Antibody variants against a bacterial AtuA-like ferredoxin-fold domain-containing protein

Target sequence: MEKIYLREIAHGRSGDKGNISNICVYARDERDYEFIKEFLTVEKVKQHFKDMVKGDITRYEVESLKGFNFVLKDALGGGATTSLRLDSLGKSMGSAMMRIEIDKEDYMNYRKGIKNEK

Starting antibody Fv, with VH and VL each numbered sequentially: VH: EVQLVESGGGLVQPGGSLRLSCAASGFRLVLDNMNWVRQAPGKGLEWVGEIRNLLNGGTTHYAESVKGRFTISRDDSKNSLYLQMNSLKTEDTAVYYCAREKEFDDDDDDDDEDDDPWGQGTTVTVSS VL: DIVMTQTPLSLSVTPGQPASISCKSSQSLLSPLGRSQLNWVLQKPGQSPQRLIYEASFRVSGVPDRFSGSGSGTDFTLKISRVEAEDVGVYYCMQEYNGLTFGQGTKLEIK

Backbone model:
């Protein structure tokens, strides 16, 4: 039952441009890229944000940067609603994504597996 | 600390070419959206174009006045941004600045990102 | 292209008096998260531009609190509560919604 947060193994950045929002996520340690790739699916992100994201989410993978870009179309509404949701999101959608919980045992098993592959 | 230093300006004849550089320090340039902005003598600031960070597809976009003539690129190994200017016109005469686009980071470095200085610029003069 | 229109284009202010600059965009600058993608930029004489305000109302670190931004969507205002000699220069509004575009600039001078 012990959990760690995604921010412990990744960085998040987010921004809005036009009618599209994006959340960039990249590994703090390059060896964790494959773990994050398998863990942080579009479905996981949709579950985390629930009703806050109504439109499609597309994940782009950029292995050279050990990172991902989640592009959100038809994102959340603005104003007071966004302000209330920002308390639960932190400063941004990137900050909110970094609060996604990881099963600590799953992560530690992954790290043990890559140590055994010399 | 974040710093941007533009270089490569000079005097060139109409129809000529010139390549500008922007050296970045204090951040990884490839992880940010970057812009070129220019200012003709005695005039206001004018956007030239952008290059989006690689996680956002690394795409480029240009002002209509330079589209087809100017190309933005970057080199991660040198942490540098470039502006290739071809088919130069007298109306391209300006001081050219590079600038980092404002974005939100998830960690304690927020204060550093609030302080996005511009460089001193590099002067391009297109004259016969 | 998003057109940014500033008024006035020139402003002459007695030291210690307030100043106000208006900026209108040709379309809404509200992002999907309800943030206005509007900045205020100052270019002091002989210097490079510097950002003062982002997202319409948030001051960049180190900017004095006599500077304040307000507005949303298409209509924005920069106010200086008490103009000082160091505030002279040209003020631009700049949108970041789609590309970057600037207003014409407002030249602030001391009377």
């Amino acid at each position: 039952m012990e959990k760690i947060y995604l921010r412990e193994i990744a960085h998040g950045r987010s921004g809005d441009k036009g009618n599209i929002s994006n959340i960039c996520v990249y590994a703090r340690d390059e060896r964790d890229y494959e773990f994050i790739k398998e863990f942080l699916t579009v479905e996981k992100v949709k579950q985390h944000f629930k009703d806050m994201v109504k439109g499609d989410i597309t994940r782009y993978e950029v292995e050279s940067l050990k990172g991902f870009n989640f592009v959100l179309k038809d994102a959340l509404g603005g104003g007071a609603t966004t302000s209330l949701r920002l308390d639960s999101l932190g400063k941004s959608m990137g900050s909110a994504m970094m609060r996604i919980e990881i099963d600590k045992e799953d992560y530690m098993n992954y790290r043990k597996g890559i140590k055994n592959e010399k | 600390e974040v710093q941007l230093v533009e270089s490569g300006g000079g005097l060139v004849q109409p129809g000529g070419s010139l390549r500008l550089s922007c050296a970045a320090s204090g951040f990884r340039l490839v992880l940010d959206n970057m812009n070129w902005v220019r200012q003709a003598p005695g005039k206001g600031l004018e956007w030239v174009g952008e290059i989006r960070n690689l996680l956002n597809g690394g795409t480029t976009h240009y002002a209509e006045s330079v589209k087809g003539r100017f190309t933005i690129s970057r080199d991660d190994s040198k942490n540098s941004l470039y502006l290739q200017m071809n088919s130069l016109k007298t109306e391209d005469t300006a001081v050219y600045y590079c600038a980092r686009e404002k974005e939100f980071d998830d960690d304690d470095d927020d204060d550093d990102e609030d302080d996005d200085p511009w460089g001193q610029g590099t002067t391009v003069t297109v004259s016969s | 292209d998003i057109v940014m229109t500033q008024t006035p284009l020139s402003l002459s202010v007695t030291p210690g008096q307030p100043a106000s600059i208006s900026c209108k965009s040709s379309q809404s600058l509200l992002s999907p998260l309800g943030r206005s993608q509007l900045n205020w930029v100052l270019q002091k004489p002989g210097q490079s531009p510097q950002r003062l305000i982002y997202e319409a109302s948030f001051r960049v670190s180190g900017v004095p609190d006599r500077f304040s931004g307000s507005g949303s969507g298409t209509d924005f205002t920069l106010k200086i509560s008490r103009v000082e000699a160091e505030d002279v220069g040209v003020y631009y509004c700049m949108q970041e919604y789609n590309g970057l575009t600037f207003g014409q600039g407002t030249k602030l001078e001391i009377k």

Every structure and outcome here is computed rather than measured, with designs judged at their predicted binding interface.

Problem 1. VL Tyr97 rests against target Gly18, and their backbones share a hydrogen bond. What does Tyr97→Phe do?

Solution. Predicted affinity holds steady, so Tyr stays. Phe keeps both contacts, which suggests that the hydroxyl contributes little.

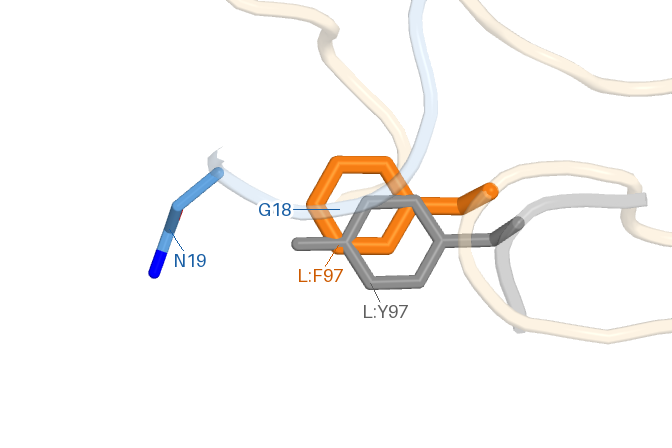
VL Tyr97→Phe, with the old side chain in gray, the new one in orange, and target Gly18 and Asn19 in blue. In every panel, a dashed line is a polar contact in that particular model; the text counts only contacts that most of the models share.

Problem 2. VH Asp105 forms a salt bridge with target Arg13. How does Asp105→Ser fare?

Solution. The candidate scores about level with the start and is set aside. Ser only grazes target Gly12 and Arg13. The bridge seems dispensable, perhaps because other VH acids also pair with Arg13.

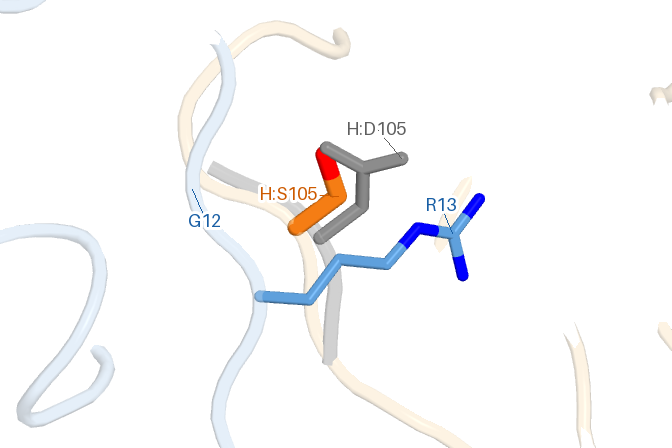
VH Asp105→Ser beside target Gly12 and Arg13.

Problem 3. VH Glu101 lies against target Lys17 in a salt bridge. What follows when Glu101→Arg reverses the charge?

Solution. Predicted binding hardly changes, and Glu remains. Arg loses the bridge and merely brushes target Asp16. New packing elsewhere, including VH Phe104 against target Lys91, may offset the loss.

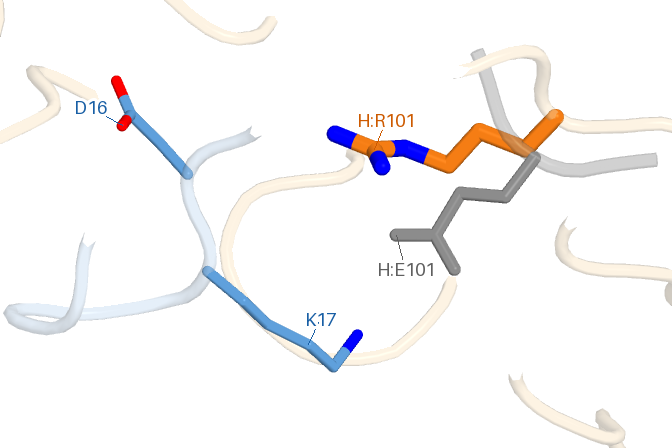
VH Glu101→Arg with target Asp16 and Lys17.

Problem 4. VH Glu50 only just reaches target Lys17. Does shortening it with Glu50→Asp matter?

Solution. The candidate is expected to bind about as well as the start and is not kept. Asp makes no lasting target contact, but there was probably little to lose.

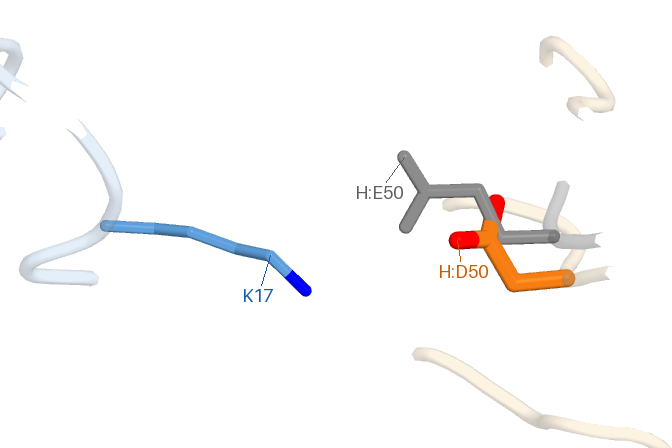
VH Glu50→Asp with target Lys17.

Problem 5. VH Leu54 sits against target Leu65. What does the bulkier side chain of Leu54→Trp do?

Solution. Predicted affinity is much the same, so Leu stays. Trp covers target Val62 as well as Leu65, while neighbouring VH Leu55 loses contact with target Gly67. The gains and losses may cancel.

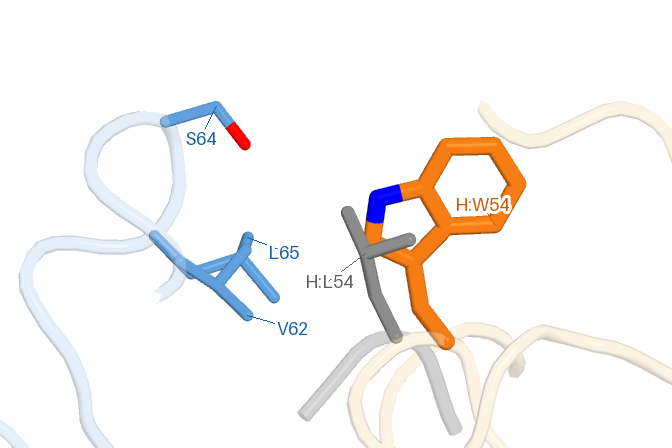
VH Leu54→Trp near target Val62, Ser64 and Leu65.

Problem 6. VH Asp110, in the acidic CDR-H3 loop, has only a glancing contact with target Lys91. What comes of Asp110→Ala?

Solution. This candidate scores alongside the start, which remains the best design so far. Ala is just as loosely engaged with Lys91, so the charge here appears to matter little.

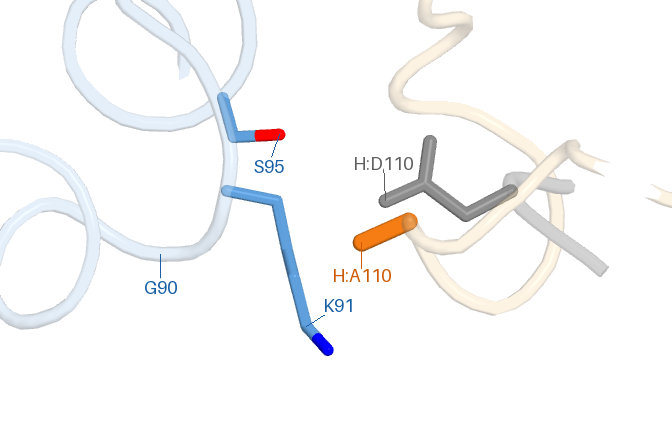
VH Asp110→Ala near target Gly90, Lys91 and Ser95, with the old binder overlaid on the new pose.

Problem 7. VL Leu33, in CDR-L1, contacts target Asp16, Leu76 and Met93. How does Leu33→Thr compare?

Solution. The edit is predicted to strengthen binding and is carried forward. Thr keeps those contacts and adds a hydrogen bond to Asp16. It likely suits this mixed patch by offering a hydroxyl to the acid and a methyl group to the nonpolar residues.

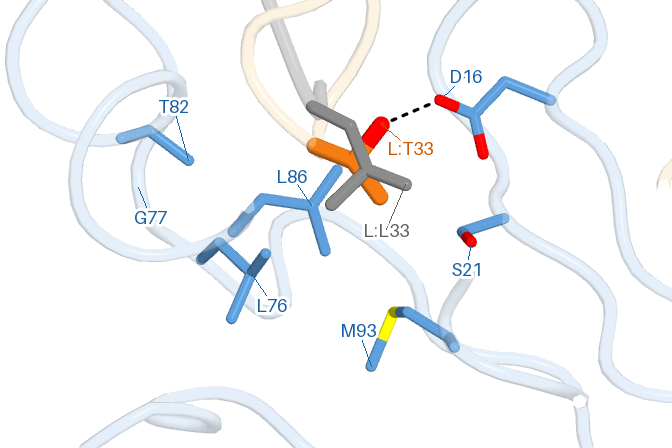
VL Leu33→Thr among target residues including Asp16, Leu76 and Met93.

Problem 8. Next door, VL Gly34 skims target Gly79 and Thr82. What happens when Gly34→Glu adds a side chain?

Solution. Predicted affinity roughly matches that of the best design so far, and Gly is retained. Glu lies against target Gly79 and hydrogen-bonds to its backbone and to target Ser83. The cost of ordering a flexible, charged side chain and stripping away its water may absorb the benefit.

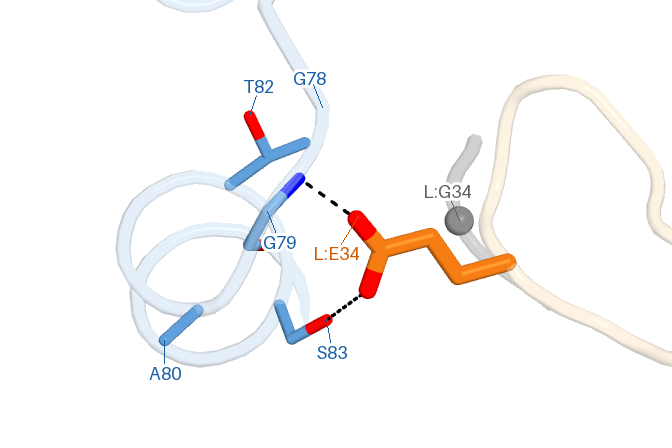
VL Gly34→Glu beside target Gly79, Thr82 and Ser83.

Problem 9. VH Asp32, in CDR-H1, makes a salt bridge with target Arg13. What does lengthening it with Asp32→Glu do?

Solution. Predicted affinity increases, and this candidate becomes the best design so far. The bridge persists, while VH Leu55 gains contact with target Tyr26, and VH Asn56 gains packing and a hydrogen bond with target Asn22. The longer acid may hold Arg13 while letting CDR-H2 settle closer.

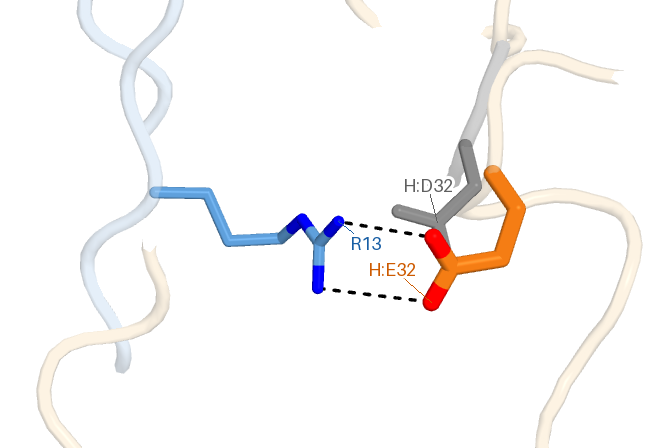
VH Asp32→Glu with target Arg13.

Problem 10. VH Glu103 forms a salt bridge with target Arg13 and leans on target Gly15. How does Glu103→Asp fare?

Solution. The candidate is expected to be a weaker binder, so Glu stays. Asp trades both contacts for a hydrogen bond to the Gly15 backbone. Shorter reach may be responsible, but other candidates lose this bridge without penalty, so the contacts do not fully explain the result.

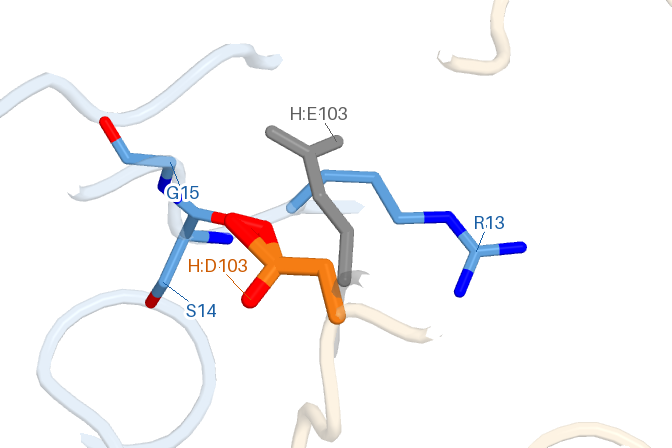
VH Glu103→Asp alongside target Arg13, Ser14 and Gly15.

Problem 11. VL Arg35 donates a hydrogen bond to the backbone of target Lys91. What is the effect of Arg35→Tyr?

Solution. Predicted binding is essentially unchanged, and the edit is dropped. Tyr bonds to the backbones of target Ser83 and Lys91 and nestles against Ser83 and Leu86. Meanwhile VH Phe104 and Asp107 lose polar contacts, so one chain may gain what the other gives up.

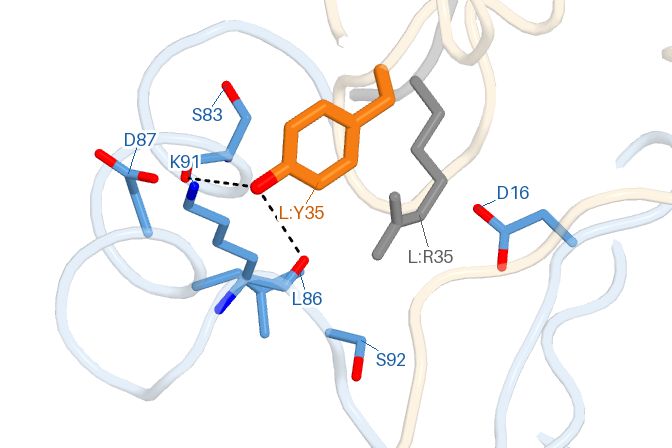
VL Arg35→Tyr near target Ser83, Leu86 and Lys91.

Problem 12. VH Phe104, in CDR-H3, shares a backbone hydrogen bond with target Ser14 and touches target Ser92. What does Phe104→Trp change?

Solution. The candidate scores above the best design so far and replaces it. Trp preserves both contacts and also reaches target Lys91. Its larger ring system probably buries more surface.

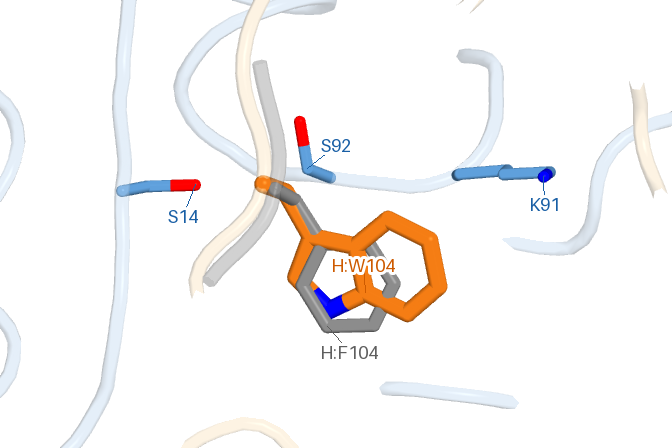
VH Phe104→Trp with target Ser14, Lys91 and Ser92.

Problem 13. VH Asn56, in CDR-H2, rests on target Asn22. How does Asn56→Thr compare?

Solution. This candidate is expected to be a stronger binder, and Thr is kept. It still rests on Asn22, but VH Trp104 now lies along target Arg13, Ser14 and Gly15, while VH Leu55 and Glu103 lose some contacts. The benefit may come from this wider rearrangement, since the local contact does not explain it.

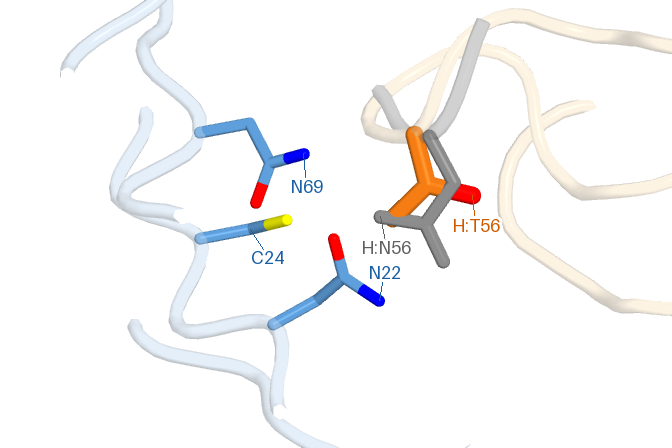
VH Asn56→Thr near target Asn22, Cys24 and Asn69.

Problem 14. VH Trp104 now covers target Arg13, Ser14, Gly15 and Cys24. What happens when Trp104→Asp puts an acid near that arginine?

Solution. Predicted affinity decreases, so Trp remains. Asp makes a backbone hydrogen bond with target Ser14 and touches target Ser92, but forms no bridge to Arg13. VH Asp107 also loses bonds to target Arg7 and Gly12. With Trp ahead of both Phe and Asp, this position seems to reward a broad aromatic surface.

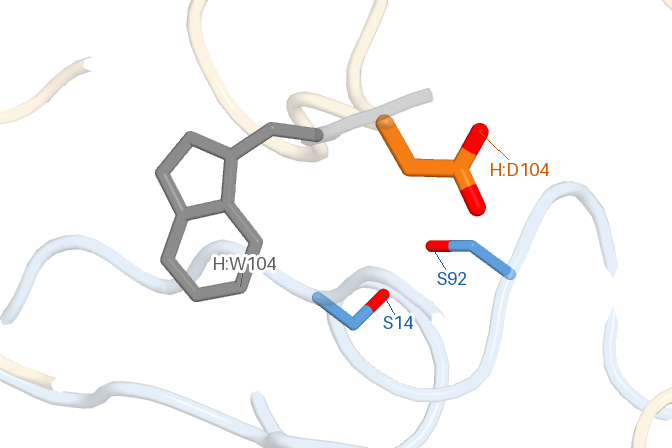
VH Trp104→Asp with target Ser14 and Ser92, the old binder overlaid on the new pose.

Problem 15. VL Arg35 still hydrogen-bonds to the backbone of target Lys91. Does Arg35→Lys make a difference?

Solution. The candidate scores about even with the best design so far, and Arg stays. Lys scarcely reaches Lys91, while VL Thr33 gains contact with target Leu86. Since Tyr is also tolerated, this position appears permissive.

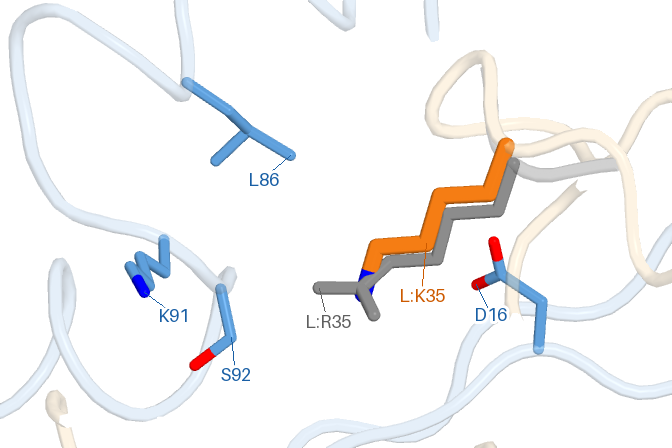
VL Arg35→Lys near target Asp16, Leu86, Lys91 and Ser92.

The best design overall is candidate 13, which combines VL Leu33→Thr with VH Asp32→Glu, Phe104→Trp and Asn56→Thr. It scores far above the start, and its interface is predicted with confidence.

Final sequence: VH: EVQLVESGGGLVQPGGSLRLSCAASGFRLVLENMNWVRQAPGKGLEWVGEIRNLLTGGTTHYAESVKGRFTISRDDSKNSLYLQMNSLKTEDTAVYYCAREKEWDDDDDDDDEDDDPWGQGTTVTVSS VL: DIVMTQTPLSLSVTPGQPASISCKSSQSLLSPTGRSQLNWVLQKPGQSPQRLIYEASFRVSGVPDRFSGSGSGTDFTLKISRVEAEDVGVYYCMQEYNGLTFGQGTKLEIK

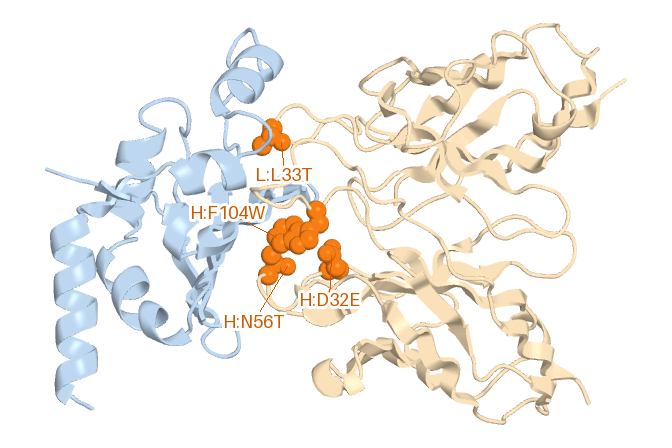
The whole final complex, with the target in pale blue, the binder in pale orange and the side chains that differ from the start as orange spheres.

Against this target, the predictions favor a binder that grips the stretch from target Gly12 to Gly18. A large aromatic residue at VH position 104 covers target Arg13 to Gly15. Small hydroxyl residues, VL Ser31 and Thr33, hydrogen-bond to target Asp16, and the backbone of VL Tyr97 holds target Gly18.

Around that core, the predictions favor acids facing the target's basic residues. VH Glu32, preferred over Asp, joins VH Asp106 at target Arg13. In the final model, VH Glu50 and Glu101 meet target Lys17, although each tolerates an edit in the starting design. VH Asp107 and Asp108, neither of them edited, pair with target Arg7. Nonpolar VH Leu31, Leu54 and Leu55 cover the patch formed by target Cys24, Tyr26 and Leu65, with Thr preferred over Asn at VH position 56 beside target Asn22.

The edits to avoid are those predicted to weaken binding: shortening VH Glu103 to Asp, and replacing the ring at VH position 104 with a small acid. Extra contacts from VH position 54 or VL positions 34 and 35 bring no clear predicted gain, so a new contact is best judged together with what shifts elsewhere.